# Nanobody replacements against a type 11 methyltransferase

The target was a type 11 methyltransferase from Pseudomonadota.

Target sequence: MPNMEIPRASLAGQQVFPFSPRDSGYHETIDGRLNAICNVCGTRGDIVGFREDDQRESGFCTACGSFCRQRQMMKVFRALTGQSESGPLDFPELFTVYNTESRRAVHDLLSRLPGYVCSEYFGPDIPSGPHVGAVRHEDLQHLSLPSSAFDIVMSSDVFEHIPDPYAAHREVFRVLKPGGRHIFTLPYHVGEALDDVRAFAAGGHVTYLKEKIFHGDPVRPDEGVLVWTIPGLQMFVKLAEIGFRPAMYHLHDPQHAIIGPWSLVFVAEKPR

Starting nanobody, numbered sequentially along the chain: EVQLVESGGGLVQAGGSLRLSCVASGISVSTALIAWYRQPPGNERDWVATIRGSATLYADSVKGRFTVSRDNAKNTLYLQMNSLEPEDTATYYCWDFKTQIWGQGTLVTVSS

Predicted complex (target, then binder):
């Protein structure tokens, strides 16, 4: 009986220092297509719809709909949790995950776990904890979730939209178990020492320091969501001051359709 | 719909023992991932222990003194607390991970 073991996920050679030299990470596609194994759902086939000027935000699995940034998140998740590169997930009975989204391929995969919690942010006038419809509302600056509850917290392009991102990082630190990890993505200024603080809130008032940048928001599609901070090296110092051991990975794995310049995933580990 | 009800709290002398119960309805303790938390007076809720199936995990402060168990027929979890110390004084809560429902809590007071 032939046994084909699915390789374990690995980050070997992909950890970078915060000031690492630039790496394009670009991978040429054919008409926006790349034959690969989707590491979210495990399906082999053409990944379609890569945009050459933004590979990070494109390249969709035809089976589960995952795009490149989601495959990046899952690569790090699988490697850090000892899972195969693309096979079925197999976790201990007490494994727990908090994901800061309630839709799309990563959510759909992980929501099968008995210890899975997810949320969305529905605006500043709702305290953390209530549901809006079927979805839990959480403001990451003041989580309603209990201390030491989660092995993994995941956030993908969320923290640049938080008025006080380091208050939110302290809350993530609180809700993580010792040895737990925050796996996250955001825009990051490689080569910049300081955070690019574009706005801040004080006394119920928002002060804009620089030109406003808005990103799309699936929860509030007509408004978009303000970019408050684009971090630089300073983020690593502030994460360490909170008590995290931070790391940065620059991913390139065309066999799993993980491509594009600045495919960065961050990991903040709460010590044991 | 989903409800967790703690009971068994009370006053106990240091060195004593107490068993708390958490009766569940609307979920099955045989498959649920449930944690015990405690809130000392004037403080935040602290994690105590977690159980799913036969797997358990304990906070360092209670290892060797507290034991979580379950009775599937009664749909009930238990927290057996031994060698109690005044620092164990708190309101004890169940919390279900999936539904995020808390019980009302049961007060444990450990006198010196």
């Amino acid at each position: 009986m032939p046994n084909m073991e699915i390789p374990r996920a690995s980050l070997a050679g992909q950890q970078v220092f915060p000031f690492s030299p630039r790496d394009s990470g670009y991978h040429e596609t054919i008409d926006g297509r790349l034959n690969a194994i989707c590491n979210v759902c495990g399906t082999r086939g053409d990944i379609v719809g890569f945009r050459e000027d933004d590979q990070r935000e494109s390249g969709f699995c035809t089976a589960c709909g995952s795009f490149c940034r989601q495959r990046q998140m899952m690569k790090v998740f699988r490697a850090l949790t000892g899972q195969s590169e693309s096979g079925p997930l197999d976790f201990p009975e007490l494994f727990t995950v908090y994901n800061t989204e309630s839709r799309r391929a990563v959510h759909d995969l992980l929501s099968r776990l008995p210890g899975y919690v997810c949320s969305e942010y529905f605006g500043p006038d709702i305290p953390s904890g209530p549901h809006v419809g079927a979805v839990r509302h959480e403001d990451l600056q003041h989580l309603s979730l209990p201390s030491s509850a989660f092995d993994i917290v995941m956030s993908s392009d969320v923290f640049e939209h938080i008025p006080d991102p380091y208050a939110a990082h302290r809350e993530v630190f609180r809700v993580l178990k010792p040895g737990g990890r925050h796996i996250f993505t955001l825009p990051y200024h490689v080569g910049e020492a300081l955070d690019d603080v574009r706005a801040f809130a004080a006394g119920g008032h928002v002060t804009y320091l620089k030109e406003k940048i808005f990103h799309g928001d699936p929860v509030r599609p007509d408004e978009g969501v303000l970019v408050w901070t684009i971090p630089g090296l300073q983020m690593f110092v502030k994460l360490a001051e909170i008590g995290f051991r931070p790391a940065m990975y620059h991913l390139h794995d065309p066999q799993h359709a993980i491509i594009g310049p600045w495919s960065l995933v961050f990991v903040a580990e709460k010590p044991r | 719909e989903v409800q967790l009800v703690e009971s068994g709290g009370g006053l106990v002398q240091a060195g004593g023992s107490l068993r708390l119960s958490c009766v569940a309805s609307g979920i099955s303790v045989s498959t649920a991932l449930i944690a015990w938390y405690r809130q000392p007076p004037g403080n935040e809720r602290d994690w105590v222990a977690t159980i799913r199936g036969s797997a358990t995990l304990y906070a360092d402060s209670v290892k060797g003194r507290f034991t979580v168990s379950r009775d599937n027929a009664k749909n009930t979890l238990y927290l057996q607390m031994n060698s109690l110390e005044p620092e164990d004084t708190a309101t004890y809560y169940c919390w279900d991970f999936k539904t995020q429902i808390w019980g009302q809590g049961t007060l444990v007071t450990v006198s010196s």

All structures and binding effects described here were predicted from computed models, not measured.

## 1. L33A, T50R, G53S and F97Y

Combining L33A, T50R, G53S and F97Y in the starting template was predicted to be severely damaging. Binder L33, in CDR1, had rested against target L94, and F97, in CDR3, against target T96, G115, A149 and F150. Binder T50 and G53 had only grazed target L94 and E93, respectively. The variant had no reliable placement, and no single replacement could be blamed.

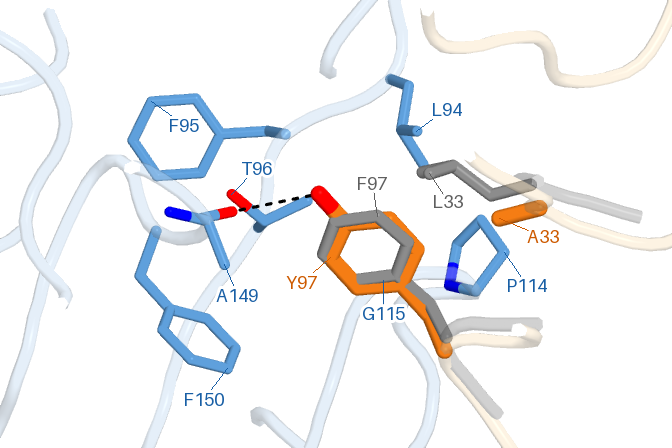
F97Y and L33A near target L94, T96, G115 and F150, with old side chains gray, new ones orange and target residues blue. In every panel, a dashed line is a polar contact in that particular model; only those that persist from model to model count as bonds in the text.

## 2. I51W

The calculation strongly disfavored I51W. This CDR2 isoleucine had only brushed target L94, so lost contact hardly explained why the variant could not be placed with confidence. The bulky indole may have disturbed the nanobody's own packing.

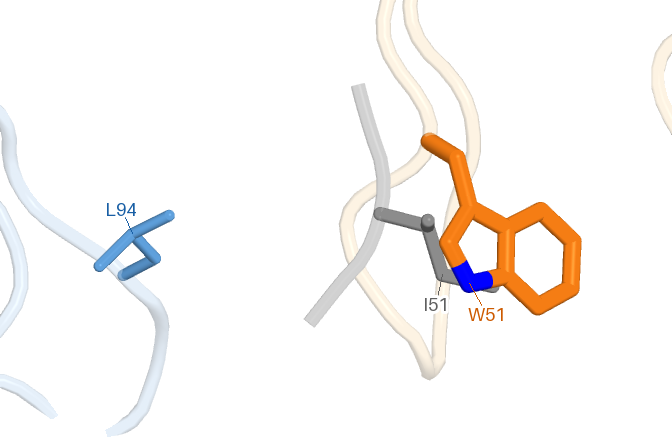
I51W beside target L94.

## 3. R52A

With R52A, the modelled interface deteriorated sharply. Binder R52, in CDR2, had formed a salt bridge with target E93 and lain against target P114. Alanine offers neither the charge nor the reach, which probably explained the loss of a dependable binding mode.

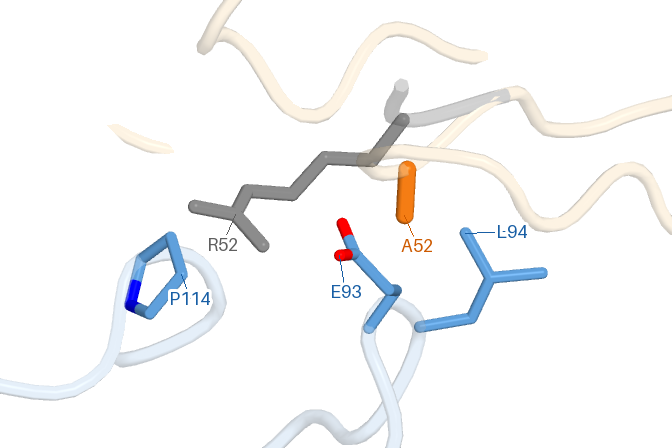
R52A, superposed on the template's pose, with target E93, L94 and P114.

## 4. L33V

L33V was far inferior by the score, and its position on the target was uncertain. Valine is hydrophobic but a carbon smaller than leucine, perhaps too small to fill the space beside target L94.

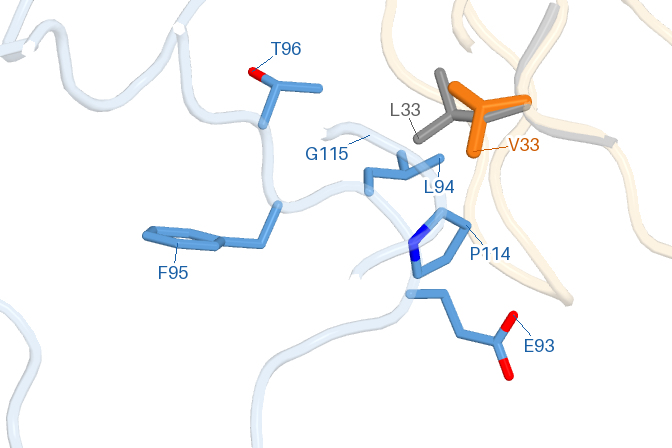
L33V, superposed on the template's pose, near target L94, T96 and P114.

## 5. L33N

The L33N replacement was predicted to be very damaging, leaving no convincing complex. Asparagine roughly preserves leucine's shape but presents a polar amide to target L94, suggesting that this contact depended on nonpolar character as well as size.

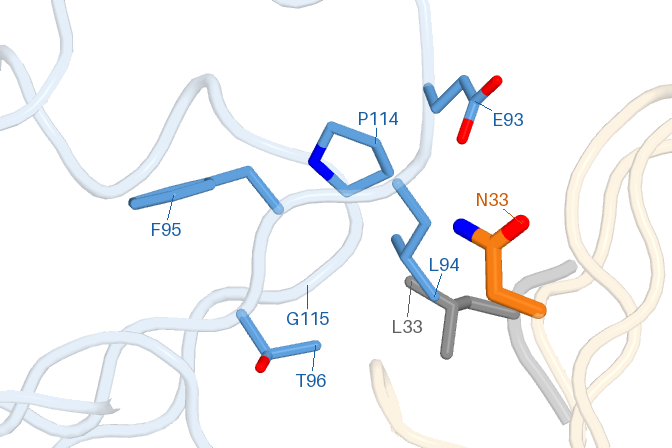
L33N near target L94, T96 and P114.

## 6. R52H

R52H was heavily disfavored by the calculation and yielded no trustworthy pose. Histidine is shorter than arginine and mostly neutral, so it probably could not maintain the ion pair with target E93.

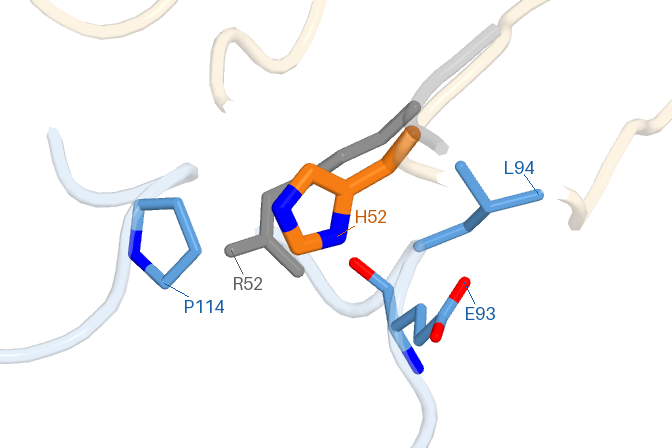
R52H with target E93, L94 and P114.

## 7. L33E, R52K, F97W and K98N

The variant carrying L33E, R52K, F97W and K98N scored as greatly inferior. It brought an acid toward target L94, shortened the binder's partner for target E93 and enlarged the ring beside target G115 and F150. Binder K98, in CDR3, had held no consistent contact. With the complex poorly defined, these effects could not be separated.

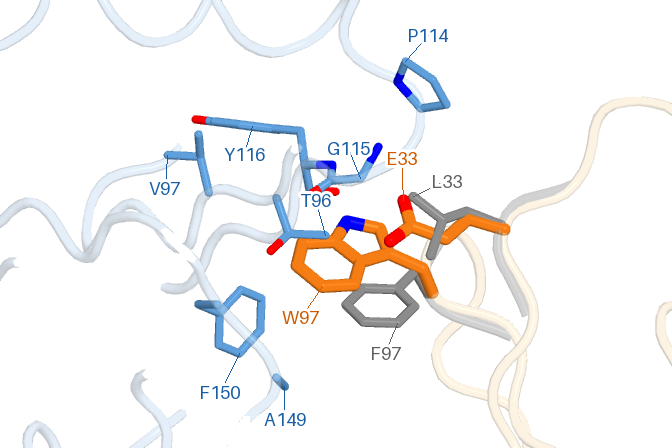
F97W and L33E, superposed on the template's pose, near target T96, G115, A149 and F150.

## 8. L33F, T50W, R52K and Q100E

The modelled interface deteriorated drastically with L33F, T50W, R52K and Q100E. Aromatic rings at binder positions 33 and 50 might have crowded target L94. Binder Q100, in CDR3, had leaned on target R136, where glutamate could in principle pair, but no credible pose emerged to show it.

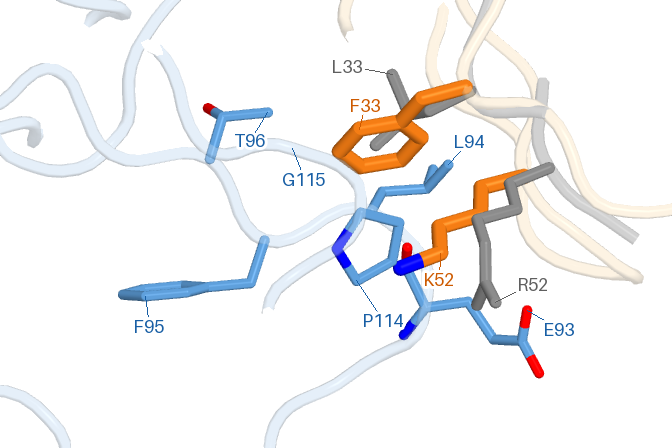
L33F and R52K, superposed on the template's pose, near target E93, L94 and P114.

## 9. I51F

I51F was predicted to be highly damaging, again without a secure placement. The original light touch on target L94 explained little. Since tryptophan fared similarly, binder position 51 seemed poorly suited to aromatic bulk.

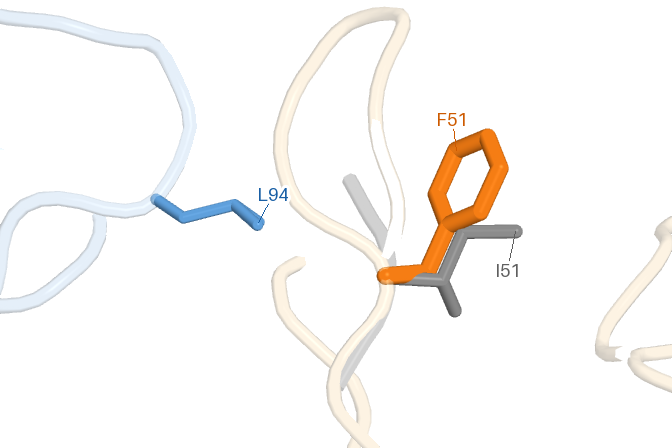
I51F, superposed on the template's pose, beside target L94.

## 10. Q100R

Q100R was inferior by the score. Glutamine had rested on target R136. Arginine kept that contact, reached target V117 and L145, and hydrogen-bonded to the backbone of target C118. However, it also brought positive charge close to R136, and repulsion plausibly outweighed the added contacts.

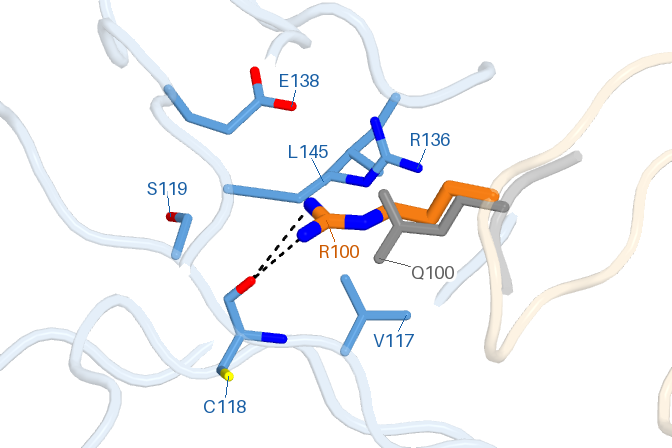
Q100R among target V117, C118, R136 and L145.

## 11. L33R

The calculation strongly disfavored L33R and found no well-defined complex. A long, charged side chain was probably a poor substitute in the hydrophobic contact with target L94.

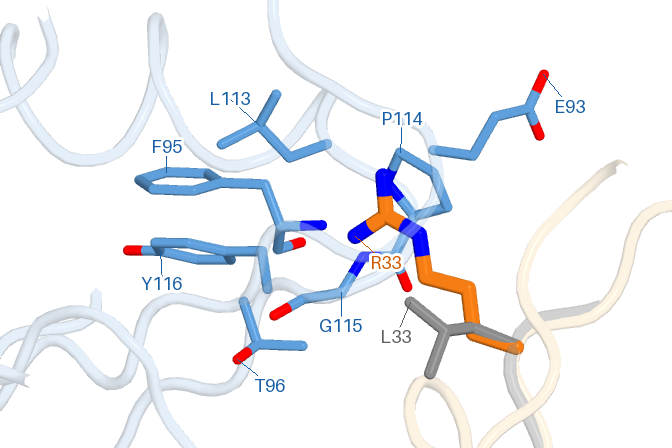
L33R, superposed on the template's pose, near target E93, T96 and P114.

## 12. L33R, R52L, G53V and K98H

Together, L33R, R52L, G53V and K98H caused a steep deterioration of the modelled interface. Leucine at binder position 52 could not form the salt bridge to target E93, and L33R had already scored very poorly alone. The uncertain pose revealed nothing separate about G53V or K98H.

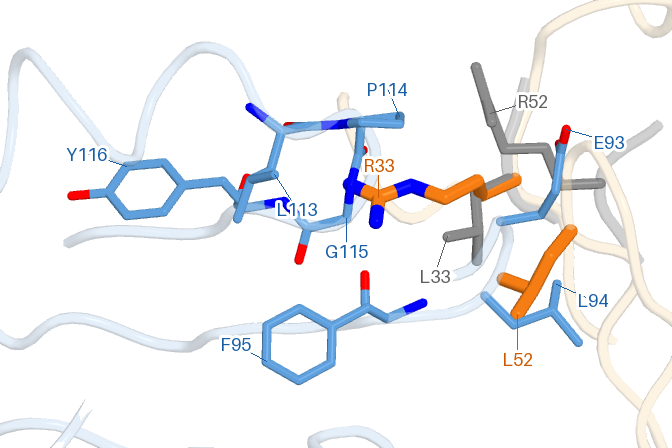
L33R and R52L, superposed on the template's pose, near target E93, L94 and P114.

## 13. L33I, R52K, T56I and F97L

The combination of L33I, R52K, T56I and F97L was disfavored by the calculation. Binder K52 lay against target E93, L94 and P114 but lacked arginine's salt bridge, a possible cost. Binder I33 made only light contacts, and I56, in CDR2, grazed target L94 as threonine had. Binder L97 kept target T96 and G115, exchanging A149 and F150 for V117, while binder K98 gained a hydrogen bond to the target's Y116 backbone.

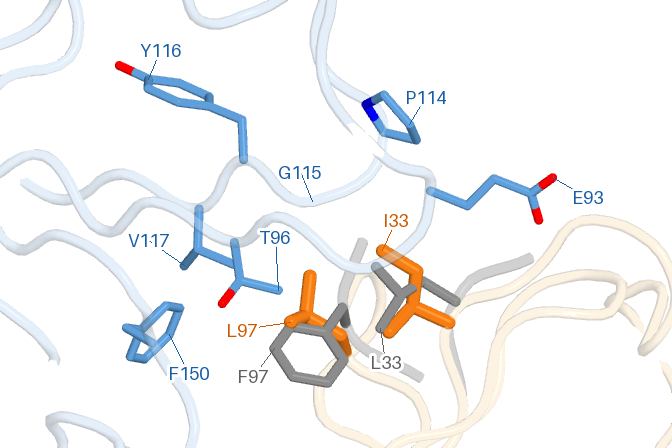
F97L and L33I near target T96, P114, G115, V117 and F150.

## 14. K98W

K98W was predicted to be severely damaging. The template's lysine had no persistent target contact, so the contacts did not explain why the pose became unreliable. A large indole may simply have fitted poorly in this part of CDR3.

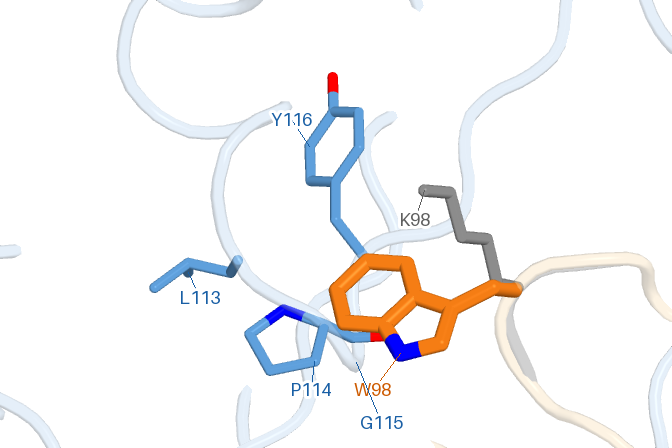
K98W, superposed on the template's pose, near target L113, P114, G115 and Y116.

## 15. L33I

On its own, L33I was predicted to be advantageous, and this variant became the template. Isoleucine traded leucine's firm contact with target L94 for light touches across E93, L94, T96, P114 and G115, while binder L57, in CDR2, settled against L94. Retaining leucine's volume and hydrophobicity with different branching may have allowed this adjustment. The result also suggested that the other replacements in variant 13 had collectively been costly.

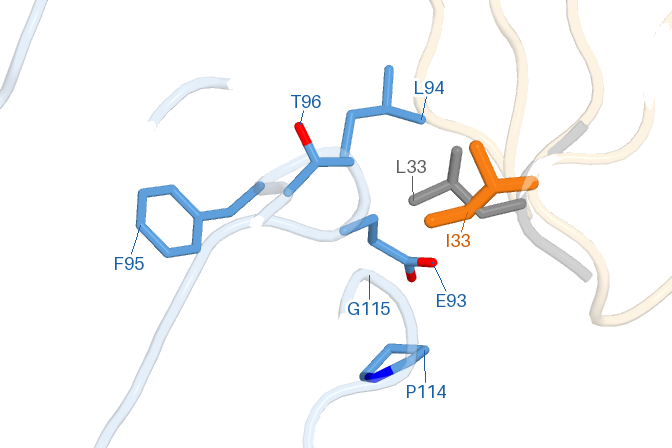
L33I among target E93, L94, T96, P114 and G115.

## 16. I33L, T56V, L57R and F97L

The modelled interface improved with I33L, T56V, L57R and F97L, which were all carried into the new template. The restored binder L33 again pressed on target L94, which binder V56 and R57 only skimmed. Binder L97 retained the previous template's contacts with target T96, G115, V117 and F150, but not Y116. Binder K98 now rested on target P114. The smaller leucine may have let CDR3 settle differently, although no replacement could be credited alone.

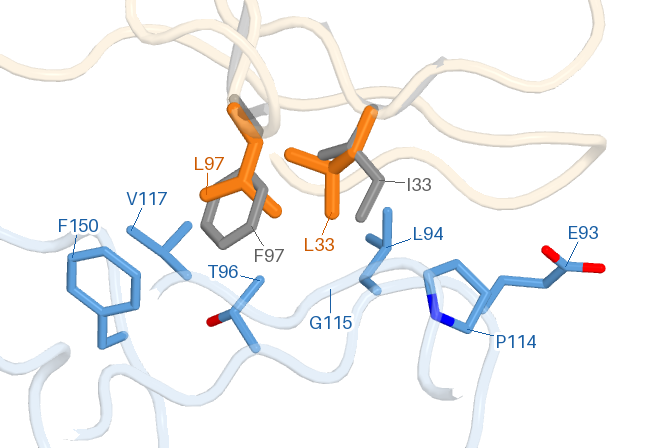
F97L and I33L near target L94, T96, G115, V117 and F150.

## 17. A55S, V56T, K98L and T99S

The variant with A55S, V56T, K98L and T99S was far inferior by the score and was not kept. Binder A55, in CDR2, had nestled against target E93 and L94, while V56 and T99 had only brushed target L94 and R136, respectively. Binder K98 had contacted target P114 and hydrogen-bonded to the Y116 backbone, a bond that a leucine side chain cannot supply. Without a dependable pose, the cause remained unresolved.

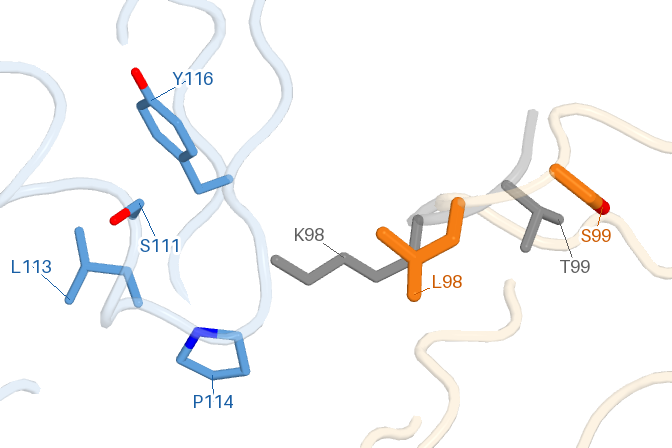
K98L and T99S near target S111, L113, P114 and Y116.

## What the predictions favor

Variant 16 was the best overall, far superior to the start by the score and with a confidently modelled interface. Its net replacements were T56V, L57R and F97L.

Final sequence: EVQLVESGGGLVQAGGSLRLSCVASGISVSTALIAWYRQPPGNERDWVATIRGSAVRYADSVKGRFTVSRDNAKNTLYLQMNSLEPEDTATYYCWDLKTQIWGQGTLVTVSS

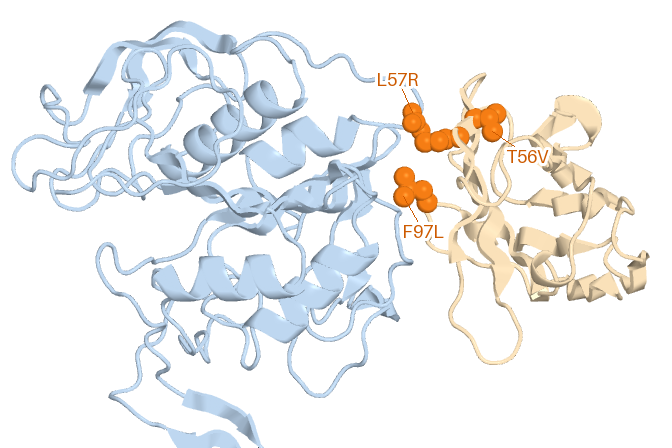
The final complex, with the target pale blue, the binder pale orange and side chains differing from the start shown as orange spheres.

The predictions favored a binder that gripped the target's E93–L94 loop with both charge and nonpolar packing. Binder position 52 did best with arginine, which paired with target E93, hydrogen-bonded to its backbone and lay on P114. Position 33 favored leucine or isoleucine beside target L94, with the small binder A55 also packing against that loop.

In CDR3, the preferred model placed leucine at 97 against target T96, G115, V117 and F150, although phenylalanine also fitted. It kept lysine at 98 for target P114 and the Y116 backbone, and neutral glutamine at 100 against target R136 and L145. Binder Y37, W95 and W102, never varied, packed on target P146, and Y37 also hydrogen-bonded to the target's S147 backbone.

The calculations argued against smaller, polar or charged residues at binder position 33, aromatics at 51, tryptophan at 98, a positive charge at 100 beside target R136, and giving up the salt bridge to target E93.